Our starting design was a helical minibinder of 84 residues, modelled against a transcription regulator PadR N-terminal domain-containing protein. Its third helix lay across the target's helices and reached a neighbouring loop and strands. Every structure and binding effect here, however plausible, was computed rather than measured.

The target's sequence: MNGKISSDLLRGHTDTIVLKILMDGDSYGYEIYKKIIEKSEGVYELKEATLYSSFRRLEKDGNIISYWGDETLGGRRKYYKITPLGEDVYNLNKHDWEFAKKIIDKLL

The starting binder: GLSPEEREKEIEKLFDELRDIAMGEVSEAISESPEGDKLSDEEEEKILAKLFKIIKKYAEKLEFSPEEIQELRFMAMDQVEELQ

Predicted structure:
């Protein structure tokens, strides 16, 4: 993968991506960050602050919850878990993306 | 290097220092904020920079790998998030 994706093109998708990862199991910030980088083959330039803003928004909206996990490096990891509401939001956002993609493909 | 016991003590010092600085800096910033209960992006960035500097100081002494350093940065972000 040799290109970069503009931040404008990526806008609004971080929450849905985080929700998708959490549908596969509870996870913590660093692990989620690594999964996004790995699955996007490094093309998705995710800033740490952008990711944590997503966690804050998703938790405030009731789409995820958090809890402290087991100790590592002498500290504890903050884990996130998707809620049933968060699953509904993911499904809606995925559907909206698929619809938008079809329409944009017709216009390009 | 450090013995296992010396290493454990230094790690405890790292997390004690991170917690103490985060608590003090977040409390100070919130007390000066018009909203009174959360940080601006600029305030959060400045606080995190201080915590990252502490992590770097200990990383050299404890010989943390780049991956361990990055995880510690995320743990510092977890602390700041919890305090606001």
């Amino acid at each position: 993968m040799n290109g970069k994706i503009s931040s404008d093109l990526l806008r609004g998708h971080t929450d849905t991506i985080v929700l998708k990862i959490l549908m596969d199991g509870d996870s913590y910030g660093y692990e989620i960050y690594k999964k996004i980088i790995e699955k996007s083959e490094g093309v998705y330039e995710l800033k740490e602050a952008t990711l944590y803003s997503s966690f804050r928004r998703l938790e405030k909206d009731g789409n995820i919850i958090s809890y402290w996990g087991d100790e590592t490096l002498g500290g504890r990891r903050k884990y996130y878990k998707i809620t049933p509401l968060g699953e509904d939001v993911y499904n809606l956002n995925k559907h909206d993306w698929e619809f938008a993609k079809k329409i944009i493909d017709k216009l390009l | 290097g450090l013995s296992p016991e010396e290493r454990e003590k230094e790690i405890e010092k790292l997390f004690d220092e991170l917690r103490d600085i985060a608590m003090g800096e977040v409390s100070e910033a919130i007390s000066e904020s018009p909203e009174g209960d959360k940080l601006s992006d600029e305030e959060e960035e400045k606080i995190l920079a201080k915590l990252f500097k502490i992590i770097k100081k200990y990383a050299e002494k404890l010989e943390f790998s780049p991956e361990e350093i990055q995880e510690l940065r995320f743990m510092a972000m977890d602390q700041v998030e919890e305090l606001q």

At the centre, binder F74 nestled among target G29, Y30, Y33, E48 and Y52, while binder D78 hydrogen-bonded to target Y52 and the backbone of target K78. Salt bridges surrounded them: binder E71 to target R77, binder R73 to target E48, binder E44 and E81 to target R56, and binder E82 to target K78. Binder F15 and M75 leaned against the target's loop around G75. I'll compare each design with the best one up to that point, which I'll call the template.

Swapping in R73K/E81K left a far weaker predicted binder. No reliable pose emerged, so I can only reason from the old contacts. Lysine kept the positive charge facing target E48, but reversed the charge facing target R56. Repulsion there seemed the likelier cause, although the edits weren't separated.

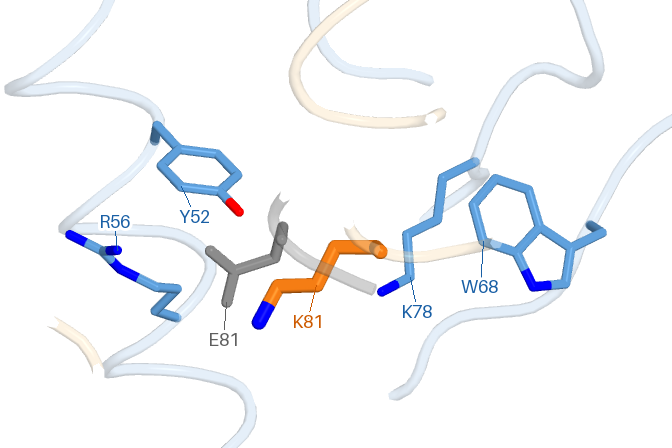
E81K is shown with the old side chain in gray, the new one in orange, and target Y52, R56, W68 and K78 in blue. Here and below, any dashes link polar atoms that lie close in one sampled model; a bond that most other predictions lack is treated as absent in the text.

The E67Q/E71K design was predicted to be strongly affinity-lowering. It couldn't be placed on the target with any certainty either. In the template, binder E67 only grazed target Y30, whereas binder E71 rested against that ring and paired with target R77. A lysine facing that arginine could have turned attraction into repulsion, though E67Q may have contributed.

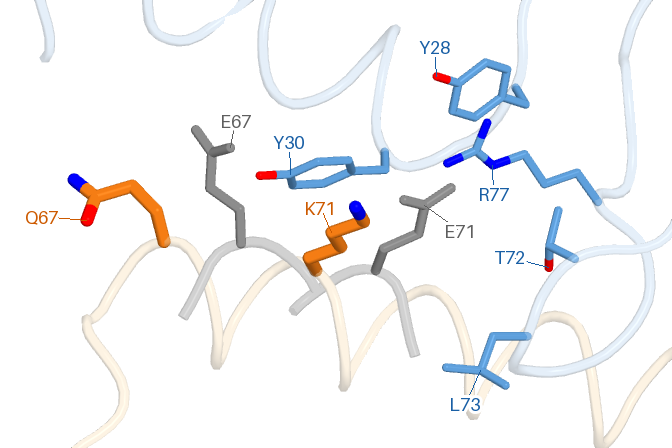
E71K and E67Q appear with target Y28, Y30, T72, L73 and R77.

If I had to sum up the prediction for E68K/D78E, it'd be far worse. Again there was no trustworthy pose. Binder E68 had touched target L73, and binder D78 had made its hydrogen bonds to target Y52 and K78. Glutamate keeps aspartate's charge but is one carbon longer, which might have spoiled that geometry. This pair alone couldn't assign the blame.

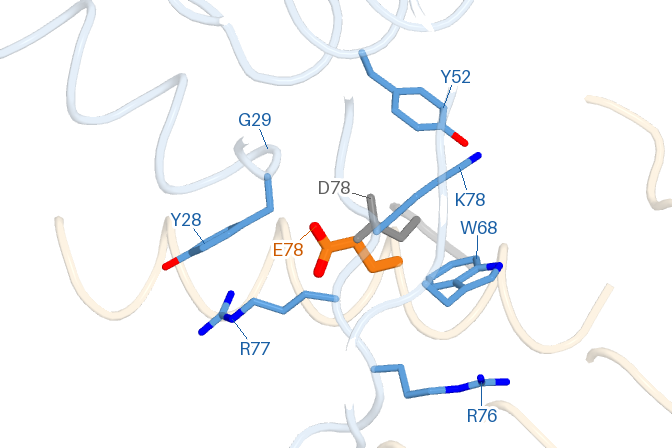
D78E is shown among target residues including Y52, W68, R77 and K78.

As far as predicted binding went, I21V/Q79R was beneficial, and this design became the template. Binder position 21, in the first helix, had no lasting target contact before or after. Binder Q79 had merely brushed target W68, but the longer arginine hydrogen-bonded to the backbone of target G74. Exposed loop carbonyls suit arginine, so that bond was a plausible source of the gain, though I can't exclude I21V.

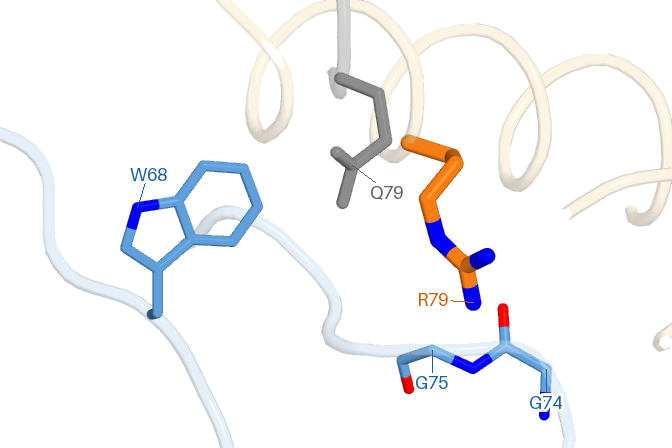
Q79R appears beside target W68, G74 and G75.

Swapping in F52Y left a binder predicted to be about equally good. This second-helix phenylalanine had made no steady contact, and the tyrosine only just reached target E48. Such a glancing touch apparently added little, and the edit wasn't kept.

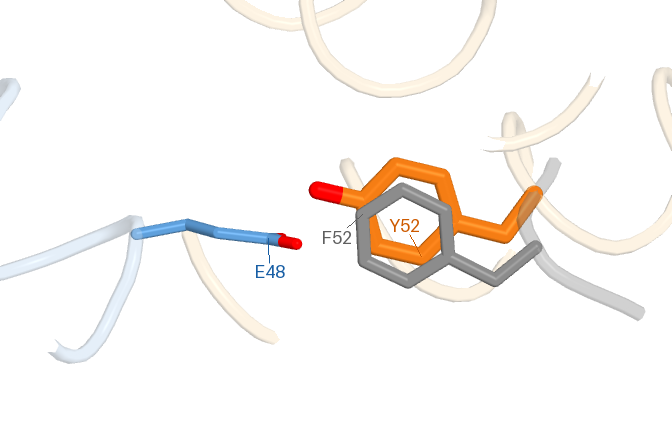
The binder's F52Y edit is shown with target E48.

The F74W/E81S design came out as sharply lowering computed affinity. Tryptophan kept the phenylalanine's neighbours, which by now included target L51, and also reached target F55 and hydrogen-bonded to target E48. But serine traded salt bridges with target R56 and K78 for a hydrogen bond to the latter, and binder D78 lost its bond to target Y52. Those polar losses may have outweighed anything the larger ring offered.

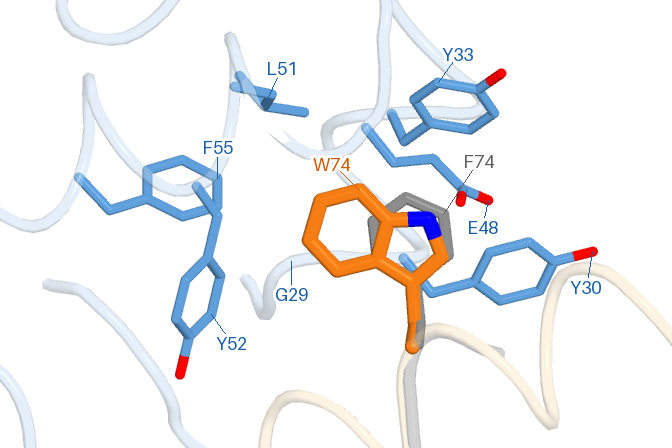
F74W is shown amid target G29, Y30, Y33, E48, L51, Y52 and F55.

My word for the modelled effect of F74I would be worse, and by a wide margin. This edit alone left the binder without a dependable pose. Isoleucine is hydrophobic too, but it is shorter and branches near the backbone. I inferred that this tyrosine-lined pocket preferred a broad, flat ring.

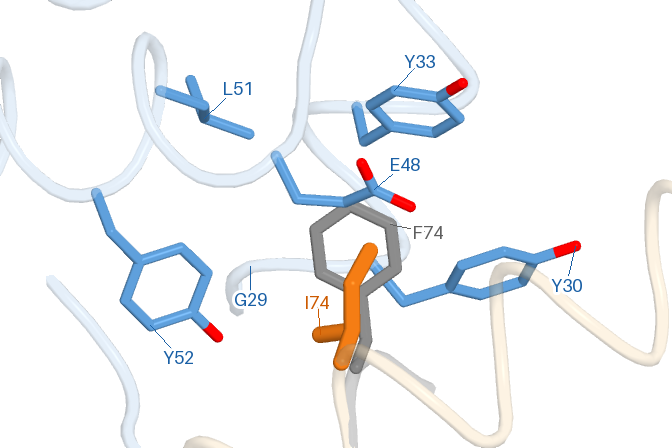
F74I appears with target G29, Y30, Y33, E48, L51 and Y52.

For predicted binding, R73L/E81D was roughly neutral, so the template stayed. Leucine gave up the salt bridge to target E48, while aspartate kept those to target R56 and K78 and lay against target Y52. Contacts shifted elsewhere too: binder D41 gained a hydrogen bond to target S53, and binder E67 lost one to target Y30. The bridge from binder R73 thus looked dispensable, at least alongside these changes.

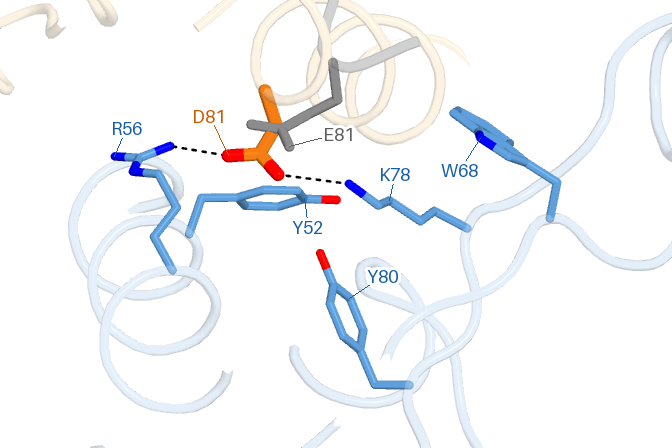
E81D is shown with target Y52, R56, W68, K78 and Y80.

Putting in E44D/E82V made the binder weaker in the prediction. The shorter acid at binder position 44 still paired with target R56. Valine stayed against target W68 but lost the salt bridge that binder E82 made, in this template, with target R76. That loss was my suspect, although contacts with the target's loop also rearranged, with binder F15 leaving target L73.

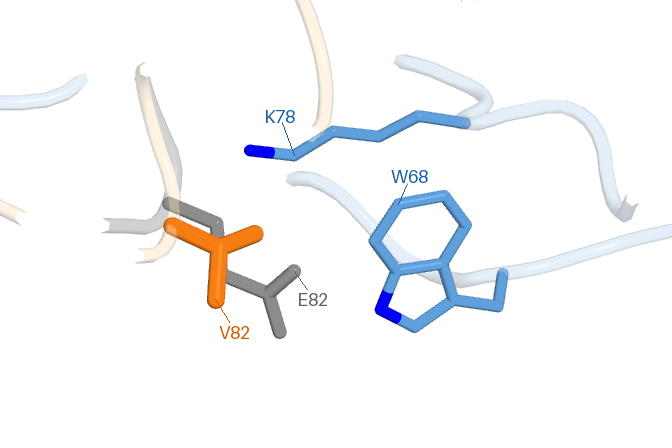
E82V appears with target W68 and K78, the old binder overlaid on the new pose.

The E68K design was predicted to be affinity-enhancing. It became the template, now carrying I21V/E68K/Q79R. Neither side chain at this third-helix position made a persistent target contact, so the contacts didn't explain the gain. It did point to D78E as the trouble in the earlier pair, although the template had changed since.

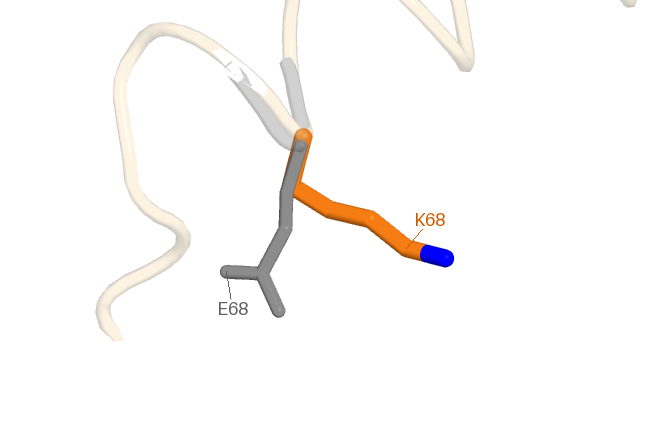
E68K is shown with no target residue near enough to draw.

Summed up briefly, the forecast for Q70M/F74L was much worse. Methionine stayed against target Y30 and Y33 but couldn't replace glutamine's hydrogen bond to target E48. Leucine lost touch with target G29 and L51, despite gaining a backbone hydrogen bond to target Y52. An underfilled pocket would fit the isoleucine result, but either edit could have hurt.

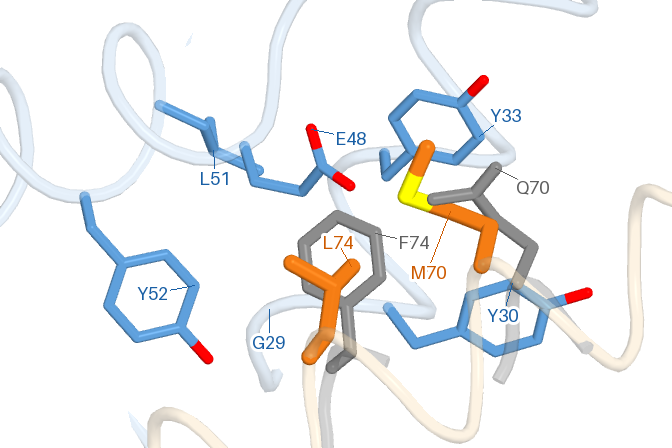
F74L and Q70M appear among target G29, Y30, Y33, E48, L51 and Y52.

Where modelled binding was concerned, F74Y/E81W was highly detrimental. Tyrosine retained the ring's pocket contacts, though burying a hydroxyl can be costly. Tryptophan lay against target Y52, R56 and K78 without the glutamate's salt bridges, and a new bridge from binder D41 to target R56 evidently didn't compensate. Once again a large drop accompanied losing the acid at binder position 81, though never as a lone edit.

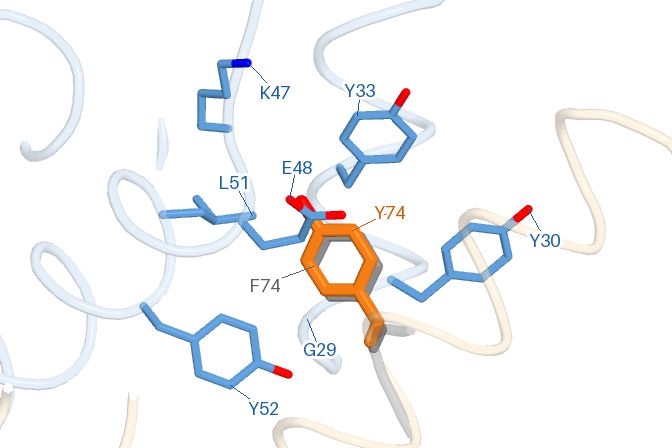
F74Y is shown with target residues including Y30, Y33, E48 and Y52.

Swapping in E71N/F74W gave a binder expected to be about as good as the template, which stayed. Asparagine remained against target Y30 and held target R77 through a hydrogen bond instead of a salt bridge. Tryptophan again reached target F55, while binder Q70 lost its hold on target Y33 and its bond to target E48. So the pocket could accommodate tryptophan, which made E81S the likelier culprit in F74W/E81S.

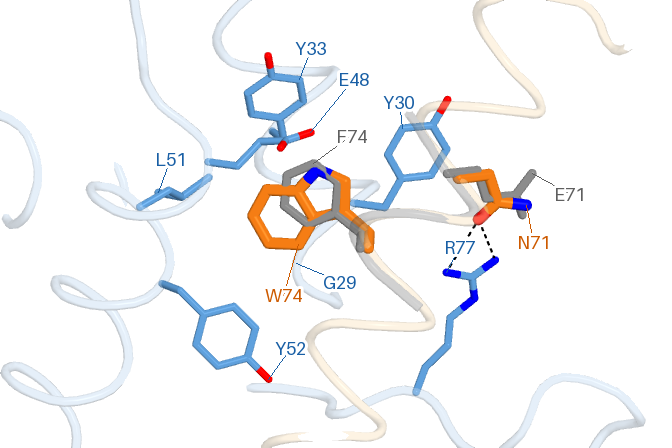
F74W and E71N appear with target residues including Y30, Y33, Y52 and R77.

The E44R design was computed to be affinity-preserving, and wasn't carried forward. That may surprise you, since a salt bridge to target R56 became two positive side chains in contact. Arginines can stack, and binder E81 still paired with target R56, which may explain why this second-helix charge mattered so little.

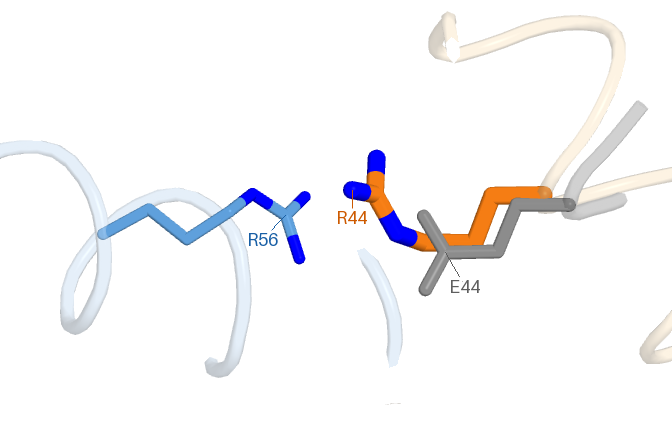
E44R is shown beside target R56.

In a word, the prediction for E67V/M75Q was worse. Valine preserved the hydrogen bond to target Y30, which ran through the backbone. Methionine had rested on target G74, whereas the more polar glutamine only skimmed target G74 and R77. Binder Q70 also lost its bond to target E48. Either loss could have mattered, and I can't single out one edit.

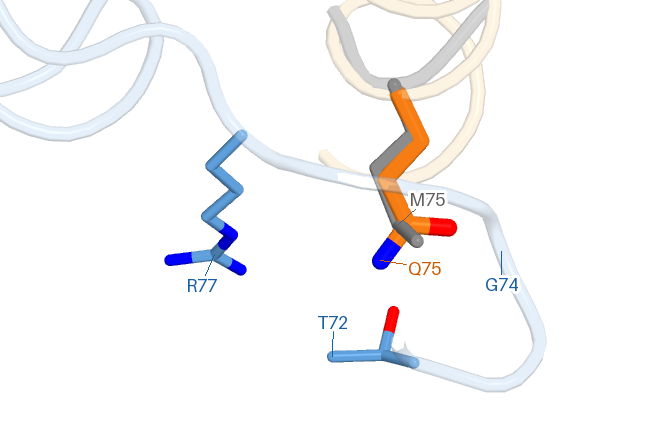
M75Q appears with target T72, G74 and R77.

As for expected binding, E82R was detrimental. Arginine kept contact with target W68, but put a positive charge beside target R76 where there had been a salt bridge. Together with the valine design, this suggested that an acid suited binder position 82.

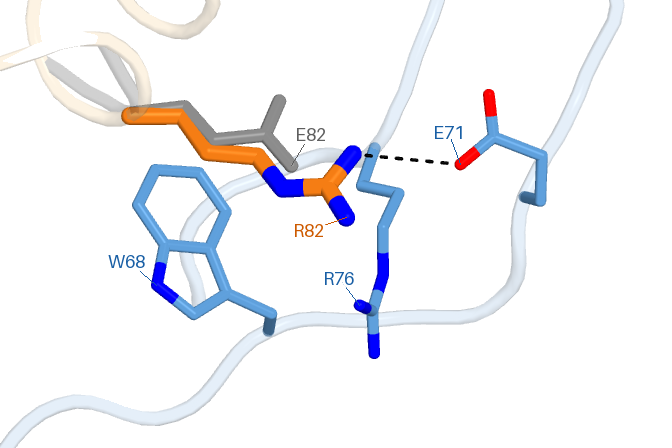
E82R is shown with the target's W68, E71 and R76.

The best design overall was therefore I21V/E68K/Q79R, predicted to be far better than the start, with a confidently modelled interface.

Its sequence: GLSPEEREKEIEKLFDELRDVAMGEVSEAISESPEGDKLSDEEEEKILAKLFKIIKKYAEKLEFSPEKIQELRFMAMDRVEELQ

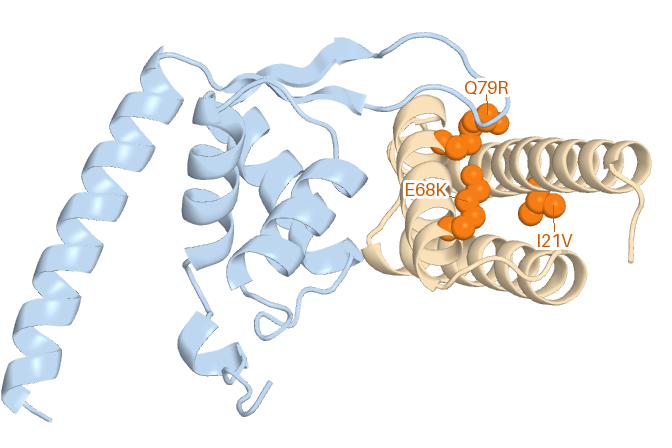
The whole final complex is shown with the target in pale blue, the binder in pale orange, and the I21V/E68K/Q79R side chains as orange spheres.

So what did this target want? The predictions favored an interface carried by the binder's third helix, with an aromatic ring at position 74 in the pocket lined by target Y30, Y33 and Y52. Phenylalanine served, and tryptophan was tolerated in one pairing. Beside it they favored binder D78 for its hydrogen bonds, and acids at binder positions 81 and 82 facing target R56, K78 and R76. On evidence from paired edits, they also favored keeping binder Q70 and M75, a hydrogen-bond acceptor at binder position 71, and binder R79 reaching the target's loop backbone. Binder K68 helped for no visible reason, while the salt bridges from binder E44 and R73 were negotiable. The things to avoid, by these predictions, were an aliphatic side chain at binder position 74, probably a longer acid at 78, and positive charges at 71, 81 or 82, where the binder faced the target's own arginines and lysine.